The starting design is a 126-residue nanobody directed at the type III secretion chaperone SycN from Paracoccaceae. Every structure and binding outcome described here is a computed prediction, not a measurement.

Target sequence: MTGLEEALVAAGFVGVERAGEVVFARDGAEAPEFTVEGRVFALRFPVRAGEAEREAWMRANPAGRLDITEGETRLVMALPEGADLVAGLAVWRGLVRACAKAAVGWRRRERPLHGM

Starting design: QVQLQESGGGLVQPGGSLRLSCAASGFTLKDHLIYWVRQAPEKGLEWVSTISSRIGSKYYKDSVKGRFTVSRDNAKNTLYLQMNSLKPEDAAQYYCAKRNPSIPPSEVVTLENLYRGQGTQVTVSS

A model of the two together, with the target as the first chain:
């Protein structure tokens, strides 16, 4: 068990599990798993945000990045070398919650109304 | 009760392929992180692959990337490990595993504390 796992638990994350160099955790028992590999945090959302939506979100949330992975939106935060891990975890939780809130709107727009 | 049953092991030549299966009962596979781990004689457990809950993101030990593929069939509640280009160093007892339900969510789980099936033997010989 490393300092990362201890910090995740102390910050109130649950479901902390290690698989090789990847650590999994959740922001609550019912939340999706996110990963930490080195100092890179990632969480995938089952929705495709458009480029304009991702750019607007990243402008409002500059610590986070959004890309598309396997047709889904992926939130990424790279914690700078030397940055305080406890502070980084607080930022990550904020990004996860902001992205989850935005994803509700992205899902509504993703479901097209066809002339069927 | 919770059960994991591995199968599909066997003897194969270097460069050969095997597909391992992990049949799960007593719980729904897609709701959990599921691991493939392996143990060679007189060695500790070694992580091989993980598939995440629900979305099914896939993770691999570096030495097996590009050769092994984990997958999940939710309708059959079964996990697979497709192993291609097998090497002598891949020979081991292979287990599928999950977080032990006796360990509270607020506690960290180690490889040694995972709940595992009985395993299936993979032998690679020239």
């Amino acid at each position: 068990m490393t300092g990362l796992e201890e910090a995740l638990v102390a910050a109130g994350f649950v479901g902390v599990e290690r698989a090789g160099e990847v650590v999994f955790a959740r922001d609550g028992a019912e939340a999706p798993e996110f990963t930490v590999e080195g100092r890179v945090f990632a969480l995938r959302f089952p929705v495709r945000a458009g480029e304009a939506e991702r750019e607007a979100w990243m402008r409002a949330n500059p610590a986070g990045r959004l890309d598309i992975t396997e047709g889904e939106t992926r939130l990424v935060m790279a914690l700078p070398e030397g940055a305080d891990l406890v502070a980084g975890l607080a930022v990550w939780r904020g990004l996860v919650r902001a992205c989850a809130k935005a994803a509700v709107g992205w899902r509504r727009r993703e479901r097209p109304l066809h002339g069927m | 009760q919770v059960q994991l049953q591995e199968s599909g092991g066997g003897l194969v030549q270097p460069g050969g392929s095997l597909r391992l299966s992990c049949a799960a009962s007593g719980f729904t596979l897609k709701d959990h992180l599921i691991y493939w781990v392996r143990q060679a004689p007189e060695k500790g457990l070694e992580w091989v692959s993980t598939i995440s809950s629900r979305i099914g993101s896939k993770y691999y030990k570096d030495s097996v990337k590009g050769r092994f593929t984990v997958s999940r069939d939710n309708a059959k509640n079964t996990l697979y490990l497709q192993m291609n280009s097998l090497k002598p160093e891949d020979a081991a007892q292979y287990y599928c595993a999950k977080r032990n339900p006796s360990i509270p969510p607020s506690e960290v789980v180690t490889l040694e504390n995972l709940y595992r099936g009985q395993g299936t033997q993979v032998t690679v010989s020239s």

Residues are numbered sequentially along each chain, not by an antibody scheme. The nanobody sits mainly on the target's strands and neighbouring loops. In CDR3, R99 forms a salt bridge with target E17, the backbones of P105 and V109 hydrogen-bond to those of target G15 and V16, and V108 rests against target M1, E5 and V16.

In CDR1, Y35 hydrogen-bonds to target E17 and touches A19, while L33 lies against target E17, F24 and E33. Framework W47 covers target A19 and G20. In CDR2, T50 and Y59 meet target F24, S53 hydrogen-bonds to target E33, and I55 leans on target R44.

## Round 1: R99Y

With R99Y in CDR3, the nanobody is expected to be a much weaker binder. Arginine lies along target E17 and pairs with its negative charge, whereas the tyrosine variant has no reliable predicted placement. Loss of the salt bridge is the likely cause. The starting sequence remains the working design.

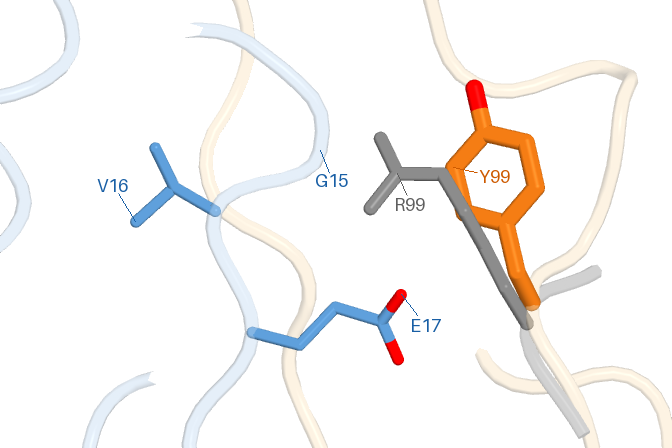
R99Y beside target G15, V16 and E17, with the old side chain in gray, the new one in orange and the target's residues in blue. Only one of the repeated predictions is pictured each time, with dashes for its possible hydrogen bonds; the description keeps to bonds found in a majority of the models.

## Round 2: Y59G

Y59G in CDR2 makes the design far less likely to bind, by the model. The tyrosine spans target V22, F24 and T35, and without it the complex cannot be modelled with confidence. Glycine has no side chain, so it presumably leaves this largely nonpolar patch uncovered. Y59 stays.

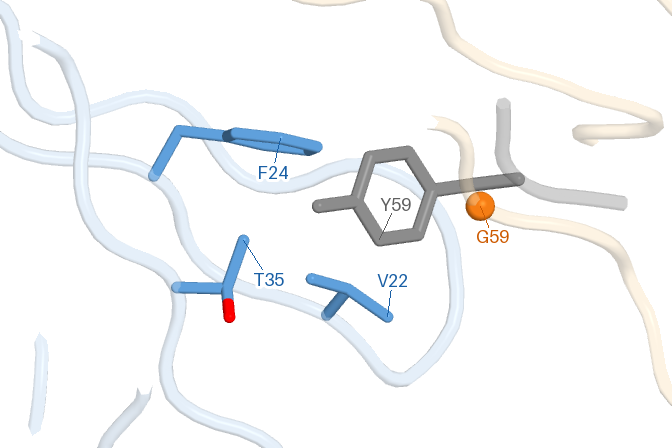
Y59G with target V22, F24 and T35.

## Round 3: Y35L

The CDR1 mutation Y35L is expected to give a stronger binder. Leucine loses the hydrogen bond to target E17 and only grazes E17 and A19, so the local contacts do not explain the gain. Elsewhere, binder L111 reaches target A19, and binder I55 moves from target R44 to P32, suggesting a shift in seating. Y35L enters the working design.

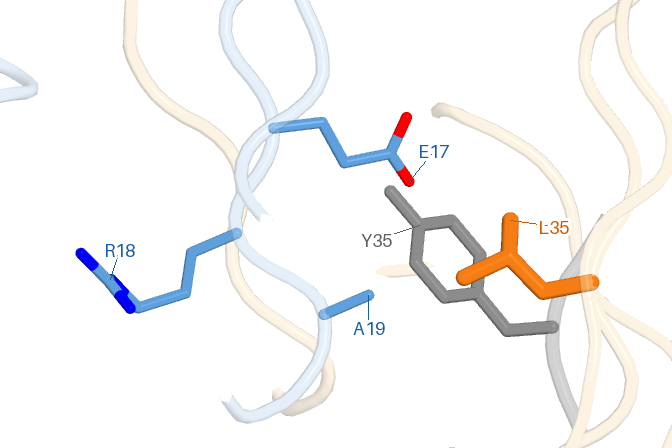
Y35L near target E17, R18 and A19.

## Round 4: E107V and L111I

Together, E107V and L111I in CDR3 leave predicted binding about the same. Position 107 only brushes target V16 with either side chain, and isoleucine at 111 meets target A19 as leucine does. An added contact between binder P105 and target V14 brings no evident benefit. Neither mutation is kept.

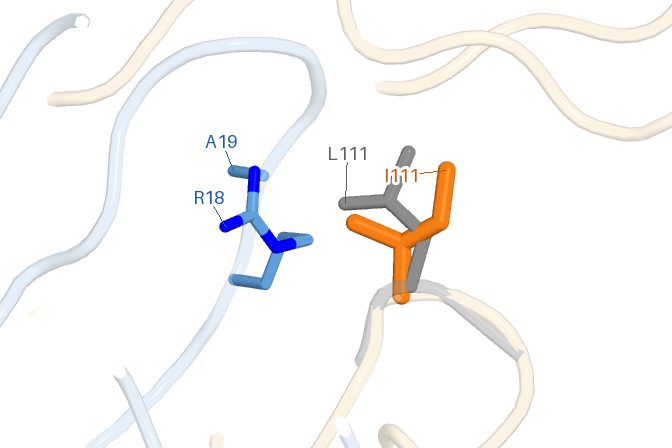
L111I beside target R18 and A19.

## Round 5: S52Y

By the model, S52Y in CDR2 leaves the nanobody much less likely to bind. Serine makes only a glancing contact with target E33, and the tyrosine variant finds no dependable binding position. A plausible reading is that the space here cannot hold an aromatic ring. S52 is retained.

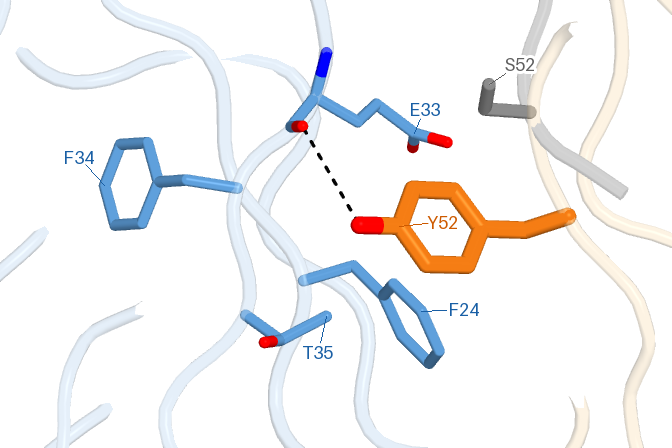
S52Y with target F24, E33, F34 and T35.

## Round 6: L111I

On its own, L111I is expected to bind about as well as the working design. Both side chains contact target A19, consistent with their equal size and similar nonpolar character. The working design keeps L111.

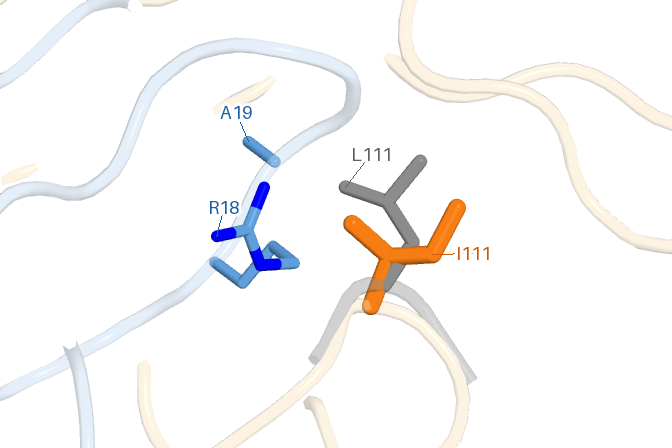
L111I next to target R18 and A19.

## Round 7: S53Y

A weaker binder is expected from S53Y in CDR2. In the working design, the serine hydrogen-bonds to target R26 and E33. Tyrosine keeps a backbone hydrogen bond to E33 but replaces the other bonds with packing against target R26, P32 and E33. These charged neighbours appear better served by a short hydroxyl side chain, and S53 stays.

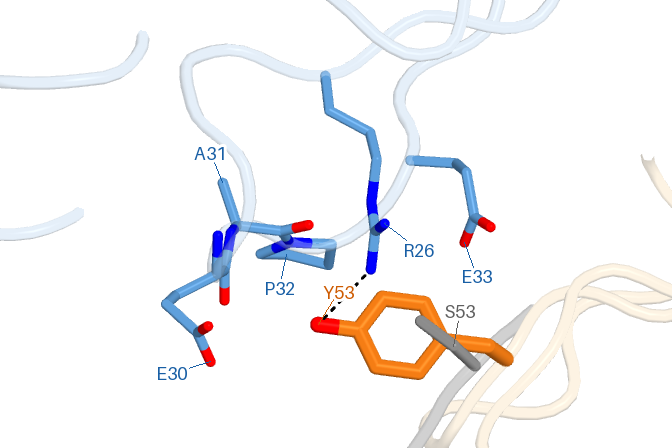
S53Y among target R26, E30, A31, P32 and E33.

## Round 8: L35Y and L111I

Combining L35Y with L111I makes the design more likely to bind, by the model. The restored tyrosine again hydrogen-bonds to target E17 and lies against E17 and A19, while I111 keeps the A19 contact. Binder I55 leaves target P32 for R44 and F45. Binder R99 loses a hydrogen bond to the target V16 backbone, and binder V109 loses contact with target E17.

Leucine at 35 is favored alongside L111, and L111I alone is neutral, so the two positions seem to depend on each other, perhaps because both border target A19. Both mutations are carried forward, leaving L111I as the working design's only difference from the start.

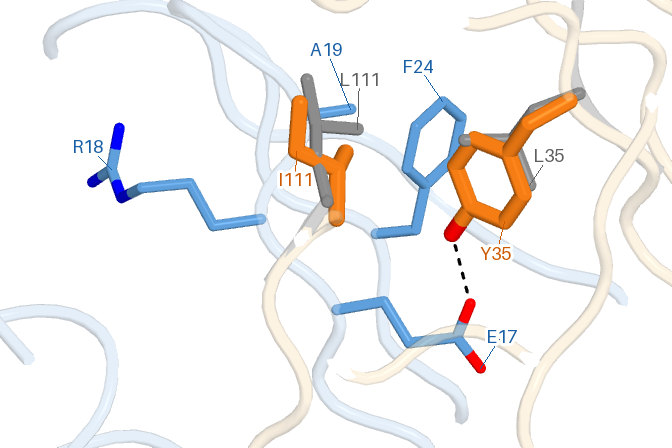
L35Y and L111I with target E17, R18, A19 and F24.

## Round 9: T50Y

The CDR2 variant T50Y is expected to be a far weaker binder. Either residue touches target F24, but with tyrosine, binder Y35, W47 and I55 lose their packing against target E17, V22 and F45, respectively. Binder R99 regains its hydrogen bond to the target V16 backbone, which does not compensate. The larger ring probably pushes its neighbours out of place. T50 remains.

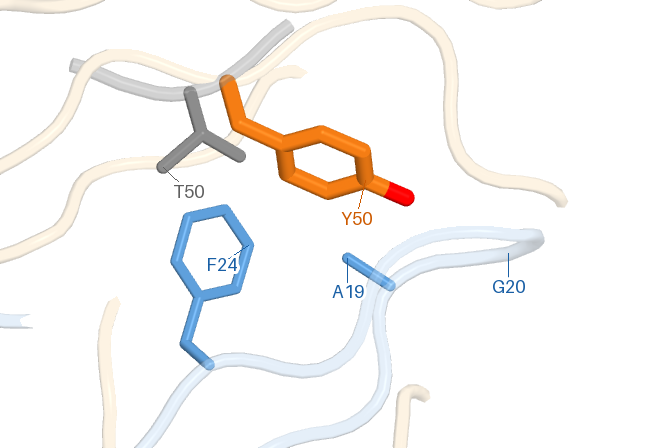
T50Y near target A19, G20 and F24.

## Round 10: S106N

S106N in CDR3 makes the design neither more nor less likely to bind, by the model. Serine and asparagine both scarcely reach target V9, so this polar exchange seems too peripheral to matter. It is not adopted.

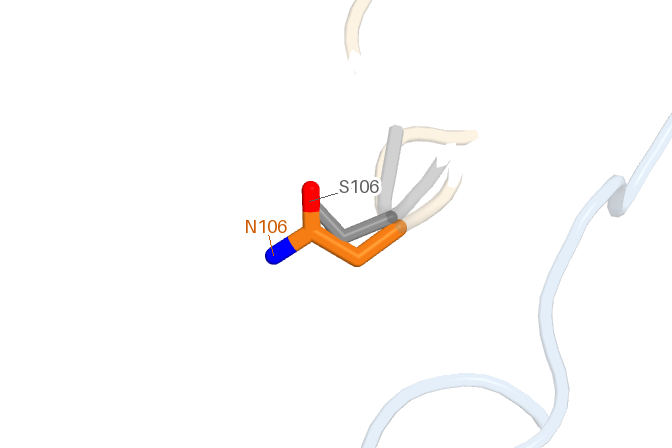
S106N, with no target residue close enough to be drawn.

## Round 11: R99F

R99F is expected to produce a much weaker binder. The salt bridge to target E17 can no longer form, and the predicted placement becomes unreliable. Phenylalanine fares as tyrosine does, suggesting that aromatic bulk cannot substitute for arginine's charge and reach. The working design keeps R99.

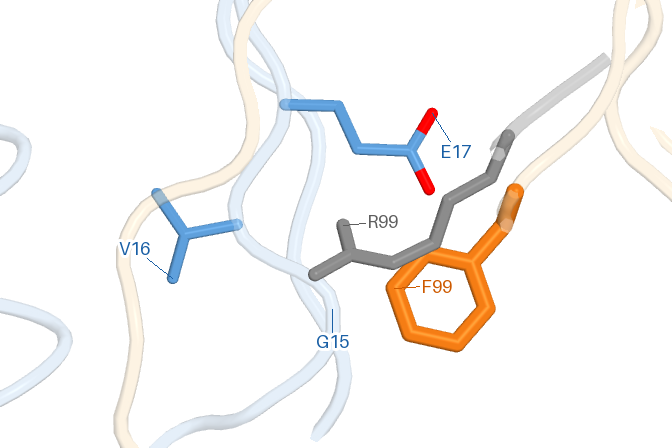
R99F beside target G15, V16 and E17.

## Round 12: I111V

Predicted binding is essentially unchanged by I111V. Valine is one carbon smaller but still meets target A19. Binder I55 loses contact with target P46, and binder S57 loses its hydrogen bond to target R44, at no apparent cost. Position 111 seems to tolerate a smaller aliphatic residue, though I111 stays.

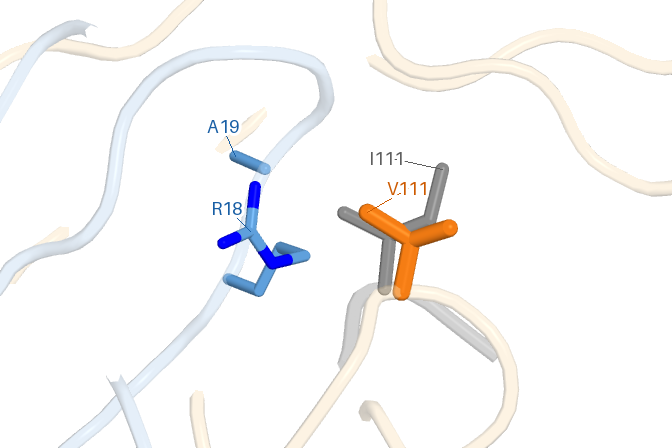
I111V with target R18 and A19.

## Round 13: V108L

With V108L in CDR3, the design is about as likely to bind as before, by the model. Leucine keeps target E5 and V16, gives up M1, and reaches E6 and V9. Elsewhere, binder L33, W47 and T50 gain target E17, G20 and A19, while binder Y35, W47 and T50 lose target A19, V22 and F24. The exchanges appear to cancel, and V108 is retained.

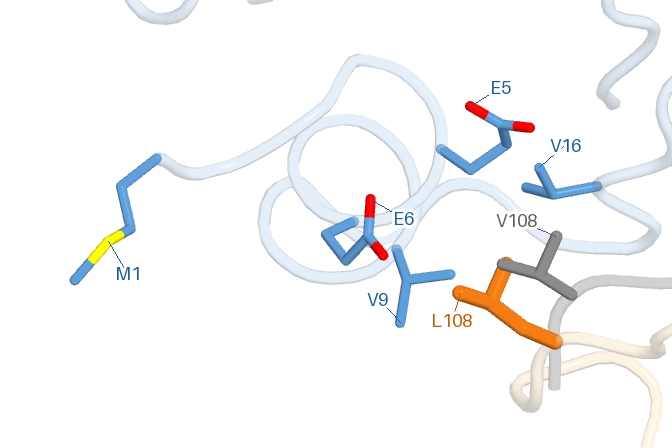
V108L among target M1, E5, E6, V9 and V16.

## Round 14: S57T and Y59R

The CDR2 pair S57T and Y59R is expected to make a weaker binder. Threonine preserves the hydrogen bond to target R44 and adds packing against it. Arginine at 59 keeps target F24 but loses T35, and binder R99 gains a hydrogen bond to the target V16 backbone. Losing the aromatic ring may be the cost, as Y59G would suggest, but neither mutation is tested alone. Both are set aside.

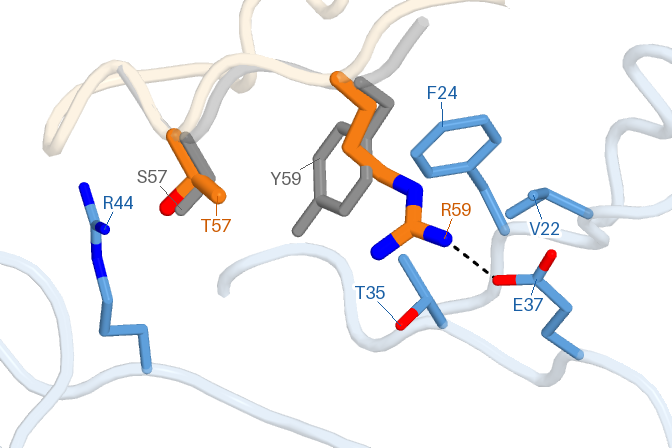
S57T and Y59R with target V22, F24, T35, E37 and R44.

## Round 15: S57F

S57F is expected to make the nanobody a stronger binder. Serine's hydrogen bond to target R44 gives way to a ring lying across target R44, F45 and P46, while binder I55 withdraws from the first two. Binder K58 gains a backbone hydrogen bond to target R44, binder Y59 also meets R44, and binder Y35 reaches target F24.

An aromatic face plausibly suits this patch, where proline, phenylalanine and the long arginine side chain all offer surface to bury. S57F joins the working design.

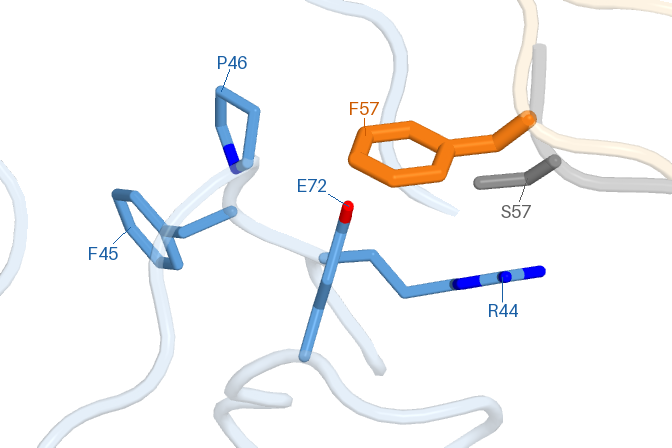
S57F beside target R44, F45, P46 and E72.

## Round 16: F57Y

F57Y leaves the design about equally likely to bind, by the model. Tyrosine keeps target R44 and both touches and hydrogen-bonds to target E72, but no longer covers F45 and P46. Binder K58 and Y59 also lose their contacts with target R44. The new polar bond seems only to offset these losses, so F57 stays.

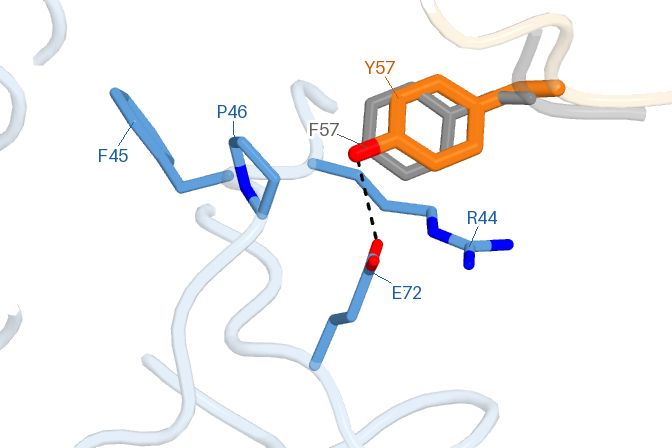
F57Y beside target R44, F45, P46 and E72.

## The final design

The best design in the series is the one from round 15, which differs from the start by S57F and L111I. It is expected to be a much stronger binder than the starting design, and its interface is predicted with confidence.

Final design: QVQLQESGGGLVQPGGSLRLSCAASGFTLKDHLIYWVRQAPEKGLEWVSTISSRIGFKYYKDSVKGRFTVSRDNAKNTLYLQMNSLKPEDAAQYYCAKRNPSIPPSEVVTIENLYRGQGTQVTVSS

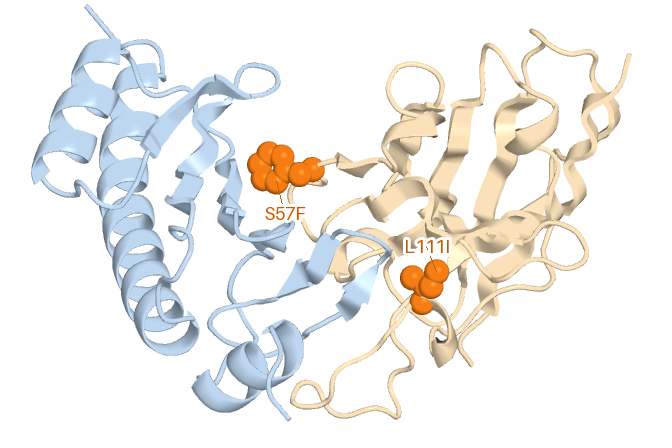
The whole final complex, with the target in pale blue, the binder in pale orange and the side chains that differ from the start as orange spheres.

## What this target wants

The predictions favor a binder that meets target E17 with a positive charge and covers the patch around target F24. Binder R99 supplies the salt bridge, while L33, Y35, T50 and Y59 surround F24. Tyrosine at 35 also hydrogen-bonds to E17 and is preferred alongside I111, whereas leucine is preferred alongside L111, so these positions are best judged together.

In CDR2, the predictions favor phenylalanine or tyrosine at 57 against target R44, tyrosine at 59, and small hydroxyl side chains at 50, 52 and 53. CDR3 holds on largely through backbone hydrogen bonds from P105, V109 and I111 to target G15, V16 and R18. That may be why it tolerates the mutations tried at 106 and 107 and the aliphatic exchanges at 108 and 111.

The changes to avoid, by the model, are aromatic replacements for R99, removal of the ring at 59, and tyrosine at 50, 52 or 53.